# Fitting a nanobody to platelet-activating factor acetylhydrolase

A glutamate on a helix, with a tryptophan one turn away, marks this site on our target, platelet-activating factor acetylhydrolase IB subunit alpha1.

Target sequence: MSGEGENPASKPTPVQDVQGDGRWMSLHHRFVADSKDKEPEVVFIGDSLVQLMHQCEIWRELFSPLHALNFGIGGDSTQHVLWRLENGELEHIRPKIVVVWVGTNNHSHTAEQVTGGIKAIVQLVNKLQPQARVVVLVRALEEWQRKRGSGCGGTCL

Starting nanobody: QVQLVESGGGLVQAGDSLRLSCAASGRDSDRYHMAWFRQAPGKEREFVAAIYSFSESTYYADSVRGRFTISKDNAKNTVNLRMNSLKSEDTAIYYCAAIRPGHYRYYGEPEYVDYWGQGTQVTVSS

Here is the predicted structure of the unmutated complex.
């Protein structure tokens, strides 16, 4: 029986468009479109923690010179990142490094389920981009960053 | 250009099983998400099942969940729909569909399908 026993954190799922405004899907398609004719050495994908890195001095100093792309969408969980990877966010590029930072928003999932979701993301990136090294940012770093407050000092790397 | 050829339709009795197959060919045909849709007389095409090209995650309409199983045979580049416990309500023309990853897509919307097969008739008698 298909679907029985599946981990929801590891099943590619788009965000439910409850408000009918299409914002999540539009942002996904903008990332796909923006990546065409680009040659980034590193790509970041994840939730608001990734999204906010664009605002940090460290982004300008370390990642802009690598032509890095930022595919952070606030609120995303592991299954939403899986959906975006399955549906073209890496299709037009061949990065050397893919950085994954997600899992904080999987509020209804167990730690085992979230770990399974992150493992599925790594496996999918390895399949889609076999030349790339995958770097996963861990939960402990995320918690440390949040506890230091809101400004750049609390969420910047 | 992707070409899709369905097979396996026919007339069966309620409660029977049937297996549909869809052979895909053409440039990059193995990179498409694959789906089955169906169309009963006087109704619009409706989503039945899908399988994603890379993860091979499967998705089902509520009306068929637990009765139908979608699968891929990557060696033959075919997608199959095993239909168990068929009901008269399952009577329809069944269409194989291919959807390119990266296209704008809401699940179950036929307007986002890139390629259709010709369809195969399934008739379930009581």
């Amino acid at each position: 029986m298909s679907g029985e026993g599946e981990n929801p954190a590891s099943k590619p799922t788009p965000v439910q468009d409850v408000q009918g405004d299409g914002r999540w899907m539009s942002l996904h398609h903008r990332f796909v479109a923006d990546s065409k004719d680009k040659e980034p050495e590193v790509v970041f994908i994840g939730d608001s923690l990734v999204q906010l890195m664009h605002q940090c001095e460290i982004w300008r100093e370390l990642f802009s010179p690598l032509h890095a792309l930022n595919f952070g969408i606030g609120g995303d969980s592991t299954q939403h990142v899986l959906w975006r990877l399955e549906n073209g966010e890496l299709e037009h590029i061949r990065p050397k490094i893919v950085v994954v930072w997600v899992g904080t928003n999987n509020h209804s999932h167990t730690a085992e389920q979230v770990t399974g979701g992150i493992k599925a993301i790594v496996q999918l990136v390895n399949k889609l981009q076999p030349q790339a090294r995958v770097v996963v940012l861990v939960r402990a770093l995320e918690e440390w960053q949040r506890k230091r407050g809101s400004g750049c000092g609390g969420t910047c790397l | 250009q992707v070409q899709l050829v369905e097979s396996g339709g026919g007339l069966v009795q309620a409660g029977d099983s049937l297996r549909l197959s869809c052979a895909a060919s053409g440039r990059d045909s193995d990179r498409y998400h694959m789906a089955w849709f169906r169309q009963a007389p006087g109704k619009e095409r409706e989503f039945v099942a899908a399988i994603y090209s890379f993860s091979e995650s499967t998705y089902y309409a509520d009306s068929v969940r637990g009765r139908f199983t979608i699968s891929k045979d990557n060696a033959k580049n075919t997608v199959n729909l095993r239909m168990n416990s068929l009901k008269s309500e399952d009577t329809a023309i069944y269409y194989c569909a291919a959807i390119r990853p990266g296209h704008y897509r809401y699940y179950g919307e036929p307007e986002y399908v890139d390629y259709w097969g010709q369809g195969t008739q399934v008739t379930v008698s009581s």

That glutamate, target Glu86, meets the nanobody's CDR1 and CDR2 loops. Numbering runs sequentially along each chain, with no antibody scheme. Each design alters the baseline, the best nanobody so far, and is compared with it. Every structure and every verdict on binding comes from computation, not measurement.

## 1. F54Y+Y59V+R100Y

Problem: Binder Phe54 touches target Glu86, Lys127 and Leu128, Tyr59 meets target Lys11 and Pro12, and Arg100 forms a salt bridge with target Glu91. What does replacing all three do?

Solution: The combination is predicted to be harmful. Tyr54 adds target Leu124, but Val59 loses steady contact and Tyr100 trades the salt bridge for a hydrogen bond and packing. Either loss could be responsible.

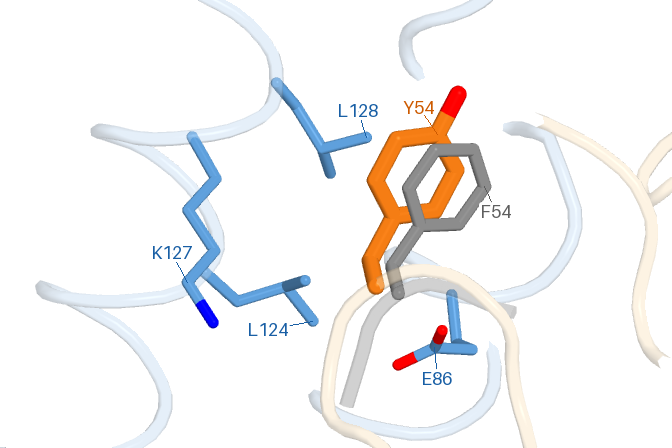
F54Y, with the old side chain gray, the new one orange, and target Glu86, Leu124, Lys127 and Leu128 blue. The close-ups each come from a single predicted structure, whose polar contacts are dashed; some don't hold up in repeat predictions, and the text doesn't count them.

## 2. S57I

Problem: Ser57 in CDR2 rests against target Pro12. How does a larger, hydrophobic isoleucine fare?

Solution: It is predicted to be very harmful. Ile57 also reaches target Lys11, but the nanobody shifts, losing hydrogen bonds to target Trp83 and Lys11. The extra bulk probably does not fit.

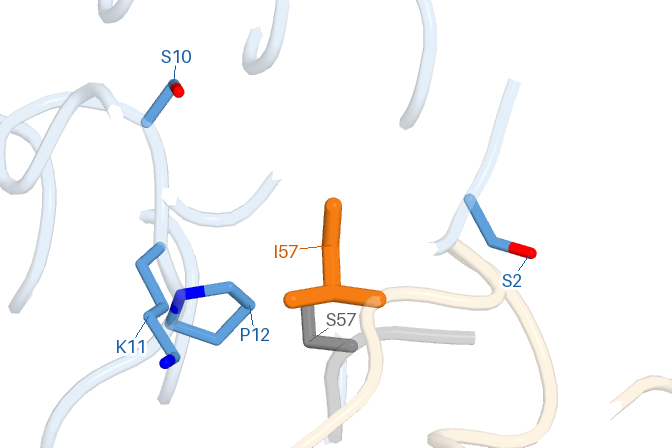
S57I beside target Ser10, Lys11 and Pro12.

## 3. G102A

Problem: Gly102 in CDR3 shares a backbone hydrogen bond with target Asn87. What does an added methyl group do?

Solution: The substitution is predicted to be harmless, with no real gain, so glycine stays. The Ala102 backbone bonds to target Glu91 instead, perhaps an even trade.

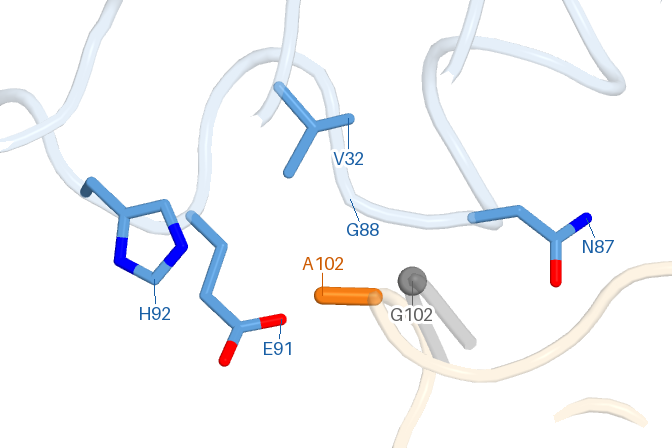
G102A near target Asn87, Gly88 and Glu91.

## 4. H33R

Problem: His33 in CDR1 lies against target Glu86 and hydrogen-bonds to Asn87. Does arginine suit this spot?

Solution: Arginine is predicted to be harmful. It keeps the Asn87 bond but leaves Glu86, and binder Arg100 loses its salt bridge. A compact ring may matter more here than a positive charge.

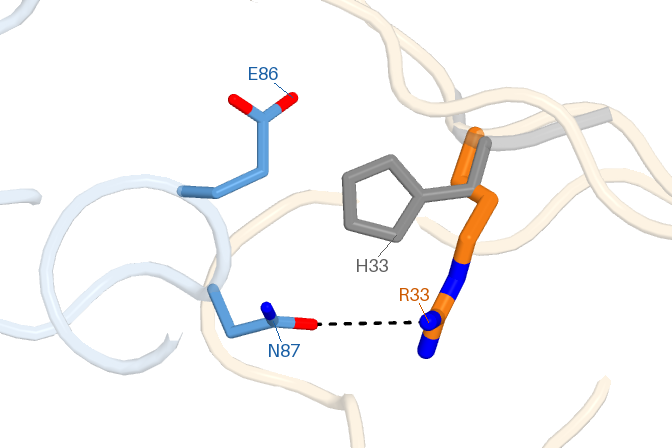
H33R with target Glu86 and Asn87.

## 5. Y52W+R105K+Y107Q

Problem: Tyr52 in CDR2 nestles among target Pro12, Trp83 and Glu86, hydrogen-bonding to Trp83. In CDR3, Arg105 grazes the target and Tyr107 covers target Pro14. How do these substitutions fare?

Solution: Together they are predicted to be harmful. Trp52 gains target Asn87 but loses the hydrogen bond, while Lys105 and Gln107 make only glancing contact. The larger ring may fit poorly, though its effect is not isolated.

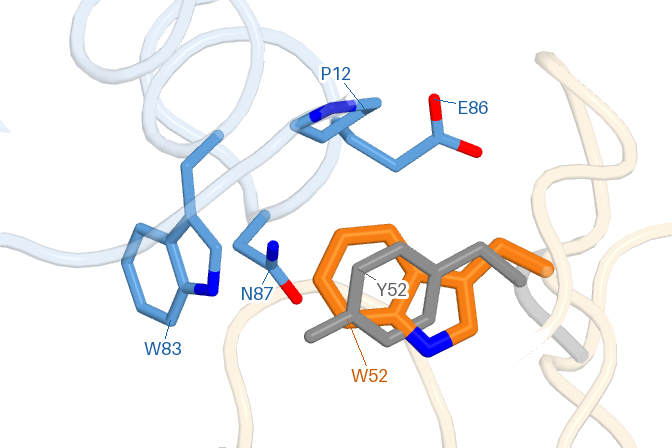
Y52W among target Pro12, Trp83, Glu86 and Asn87.

## 6. F54G

Problem: Phe54 in CDR2 leans on target Glu86 and Leu128, while its backbone bonds to Glu86 and Lys127. What happens without the ring?

Solution: Removing it is predicted to be harmful. The backbone bonds survive but the packing disappears, suggesting that covering this partly hydrophobic patch matters.

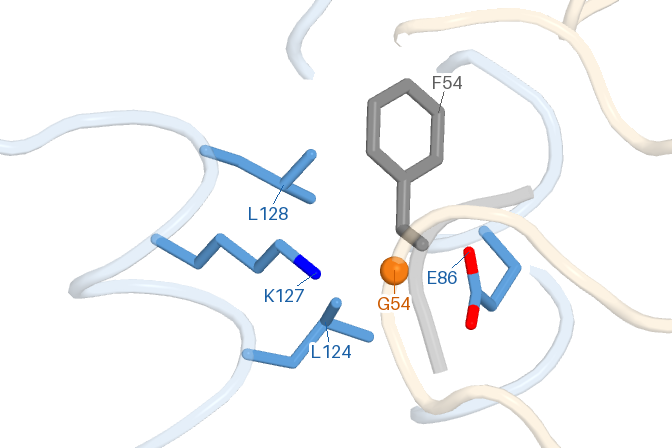
F54G facing target Glu86, Lys127 and Leu128.

## 7. Y107G

Problem: Binder Tyr107 lies on target Pro14. What happens without this ring?

Solution: Its loss is predicted to be harmless, and the baseline stands. Gly107 makes no lasting contact, so the original packing probably contributes little.

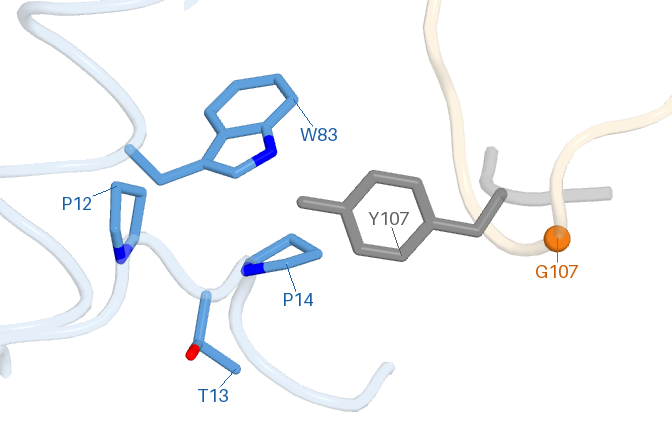
Y107G near target Pro12, Pro14 and Trp83.

## 8. F54Y

Problem: Binder Phe54 rests on target Glu86 and Leu128. What does tyrosine do on its own?

Solution: Alone, it is predicted to be harmless but no better, and is not kept. Tyr54 gains target Leu124, while binder Gly102 loses its backbone bond. Design 1's harm therefore probably comes from Y59V, R100Y or both.

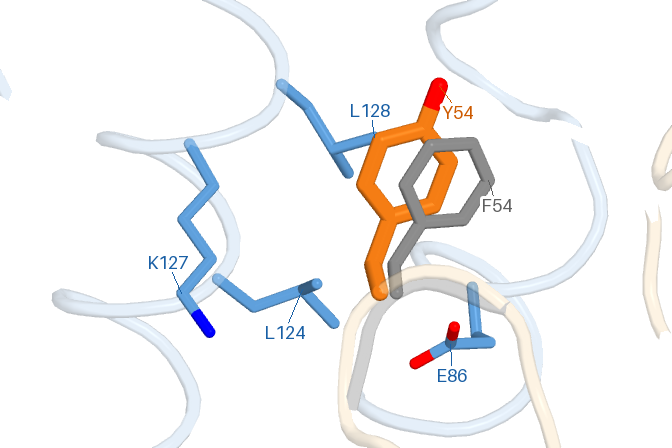
F54Y beside target Glu86, Leu124 and Leu128.

## 9. Y52R+F54Y+S57H

Problem: Binder Tyr52 and Ser57 both touch target Pro12, while Tyr52 and Phe54 share target Glu86. How does the interface respond to all three changing?

Solution: This design is predicted to be very harmful. No reliable binding arrangement emerges, so contacts cannot explain it. Since F54Y alone is tolerated, suspicion falls on the other two substitutions.

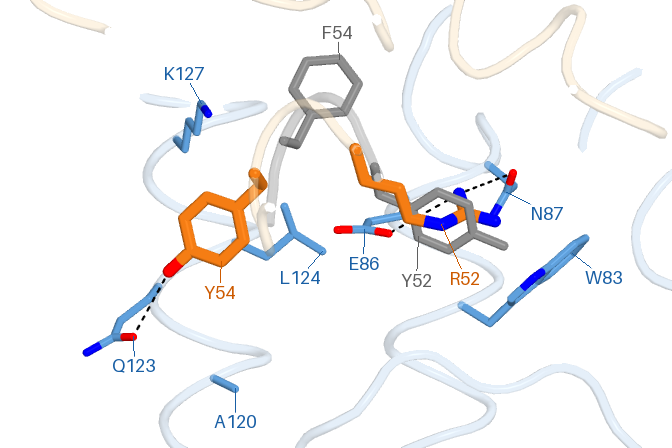
Y52R+F54Y with target Trp83, Glu86, Asn87 and Leu124.

## 10. Y52F

Problem: Binder Tyr52 sits among target Pro12, Trp83 and Glu86, with a hydrogen bond to Trp83. What if its hydroxyl goes?

Solution: Y52F is predicted to be helpful and enters the baseline. The ring keeps its packing, although that hydrogen bond and binder Gly102's backbone bond vanish. Burying a hydroxyl means stripping away its water, which here may cost more than the bond repays.

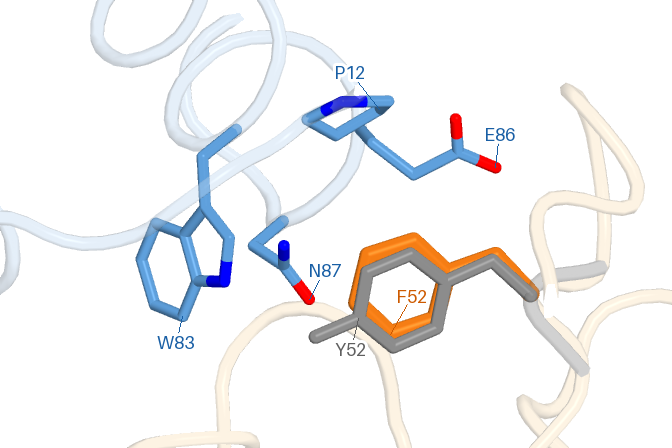
Y52F among target Pro12, Trp83, Glu86 and Asn87.

## 11. F54I+T58E+P101R

Problem: Binder Phe54 covers target Glu86 and Leu128, Thr58 bonds through its backbone to target Lys11, and Pro101 in CDR3 touches target Asn87. What does this trio of substitutions do?

Solution: The trio is predicted to be helpful and is carried forward. Ile54 adds packing with target Leu124 and Lys127 but loses its Lys127 backbone bond, and Glu58 keeps the Lys11 bond. Arg101 lies against Glu86 and forms a salt bridge with target Glu91, as binder Arg31 now does too. Packing and charge pairing may both contribute.

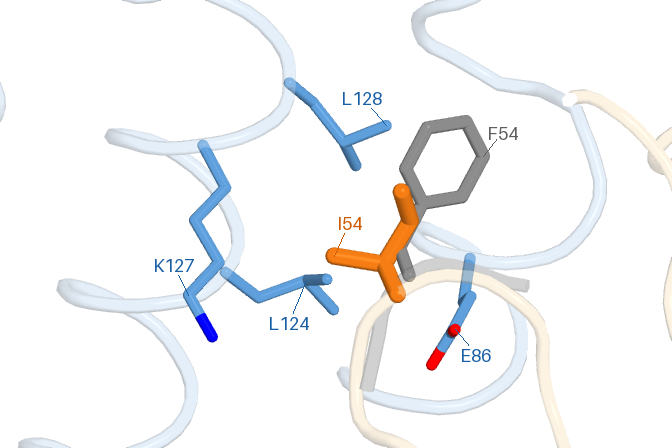
F54I facing target Glu86, Leu124, Lys127 and Leu128.

## 12. Y104M

Problem: Tyr104 in CDR3 only brushes target Trp83 and Asn87. How does methionine compare?

Solution: Methionine is predicted to be helpful, giving a new baseline. Met104 settles against both residues, and its backbone bonds to target His29. Binder Phe52 also gains Asn87, and Tyr106 bonds to the backbone of target Val15. A flexible chain probably follows this surface better than a rigid ring.

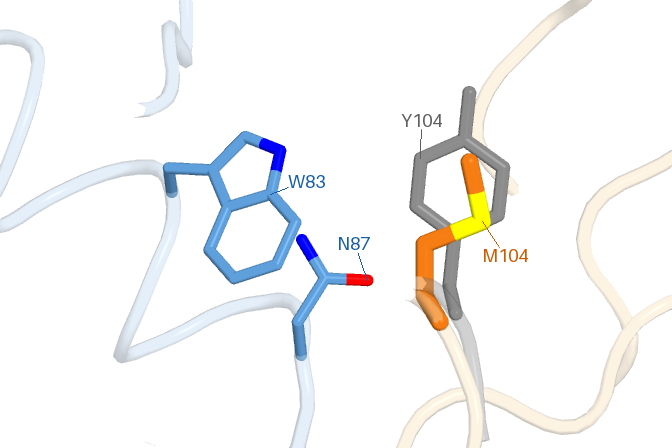
Y104M beside target Trp83 and Asn87.

## 13. F52H+S55Y+E58K

Problem: In CDR2, Phe52 meets target Pro12, Trp83, Glu86 and Asn87, Ser55 hydrogen-bonds to Glu86, and Glu58 bonds to target Lys11. What follows from replacing them?

Solution: The set is predicted to be very harmful, and the nanobody has no dependable placement. Tyr55 might crowd Glu86, His52 might be too polar, or Lys58 might repel Lys11, but no contacts are available to decide.

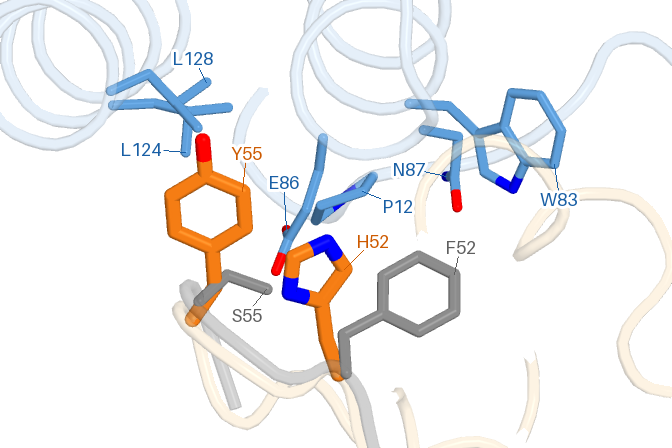
F52H+S55Y laid onto the earlier design's pose, with target Pro12, Trp83, Glu86 and Asn87.

## 14. I54Y

Problem: Binder Ile54 contacts target Glu86, Leu124, Lys127 and Leu128. How does an aromatic ring compare now?

Solution: Tyrosine is predicted to be harmful here. It gives up the Lys127 packing, and binder Phe52 loses target Asn87. Since tyrosine matches phenylalanine in design 8, isoleucine's shape probably supplies some of design 11's gain.

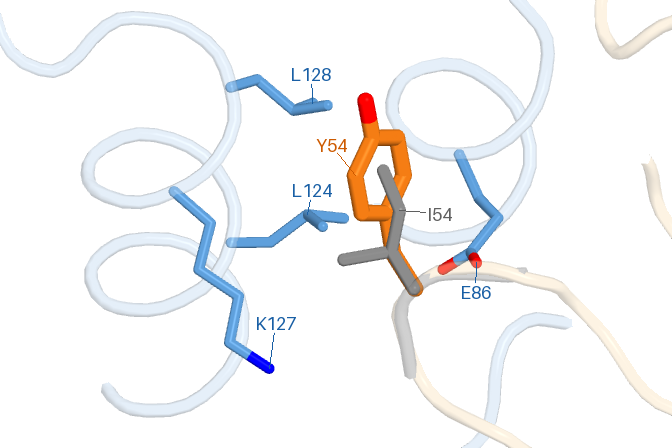
I54Y with target Glu86, Leu124, Lys127 and Leu128.

## 15. G102P

Problem: Binder Gly102 now just skims target His29, Asn87 and Gly88. What does stiffening the loop with proline do?

Solution: The substitution is predicted to be harmful. Pro102 presses against Asn87, but neighbouring Arg101 comes off target Glu86. As alanine is tolerated earlier, proline's backbone constraint is a plausible cause.

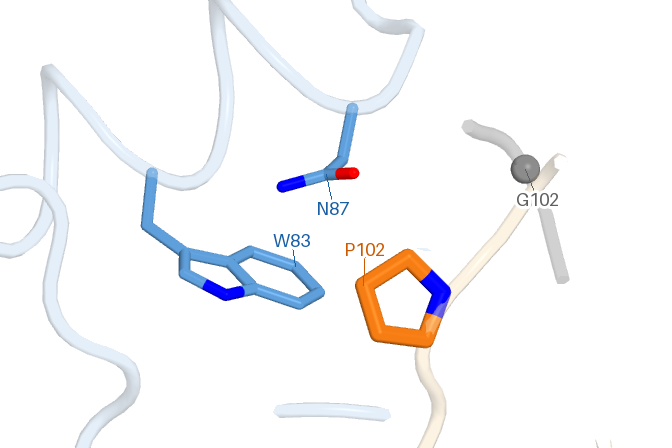
G102P near target Trp83 and Asn87, with the old binder laid onto the new pose.

## 16. S57K

Problem: Binder Ser57 still touches target Pro12. How does a long, charged lysine fare?

Solution: Lysine is predicted to be very harmful, leaving no trustworthy pose to inspect. Crowding would explain both this result and S57I, and repulsion from target Lys11 may add to it here.

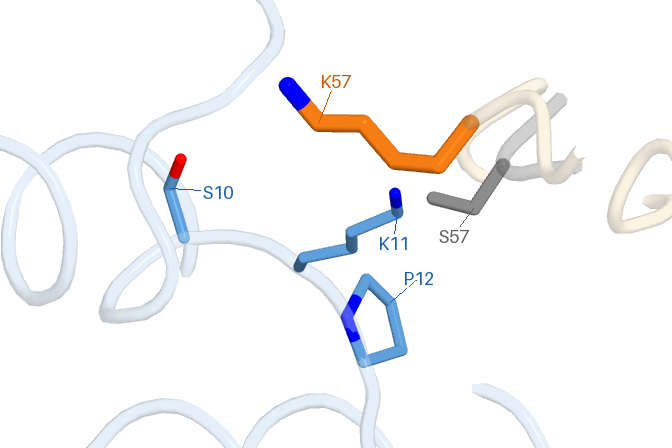
S57K beside target Ser10, Lys11 and Pro12.

## 17. E58T

Problem: Binder Glu58 bonds through its backbone to target Lys11. What does restoring threonine do?

Solution: The reversal is predicted to be harmless, and with nothing gained, Glu58 stays. The backbone bond persists, suggesting that design 11 owes little to T58E.

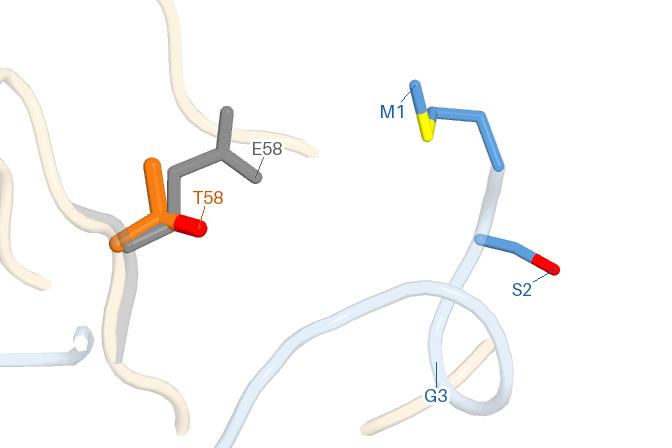
E58T with target Met1, Ser2 and Gly3.

## What the target wants

The best nanobody is design 12, carrying Y52F+F54I+T58E+P101R+Y104M. Its interface is confidently modelled, and it is predicted to bind far better than the start.

Final sequence: QVQLVESGGGLVQAGDSLRLSCAASGRDSDRYHMAWFRQAPGKEREFVAAIFSISESEYYADSVRGRFTISKDNAKNTVNLRMNSLKSEDTAIYYCAAIRRGHMRYYGEPEYVDYWGQGTQVTVSS

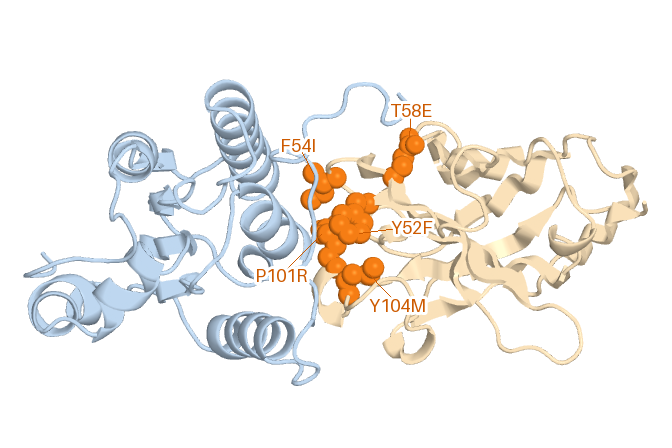
The final complex, with the target pale blue, the binder pale orange and side chains that differ from the start as orange spheres.

The predictions favor well-fitted hydrophobic side chains: phenylalanine at binder position 52 against target Pro12 and Trp83, isoleucine at 54 against target Leu124, Lys127 and Leu128, and methionine at 104 against target Trp83 and Asn87.

Around these, they favor keeping binder His33 beside target Glu86 and Asn87, and a small serine at 57. Binder Ser55 bonding to target Glu86, Tyr59 against target Lys11 and Pro12, and Arg101 pairing with target Glu91 also carry the modelled interface, though none is tested alone. Position 58 accepts threonine or glutamate, and the ring at 107 appears dispensable.

The predictions argue against bulk at 57, arginine at 33, glycine at 54 and proline at 102. Arginine, histidine and tryptophan at 52 also deserve caution, though each appears only alongside other substitutions.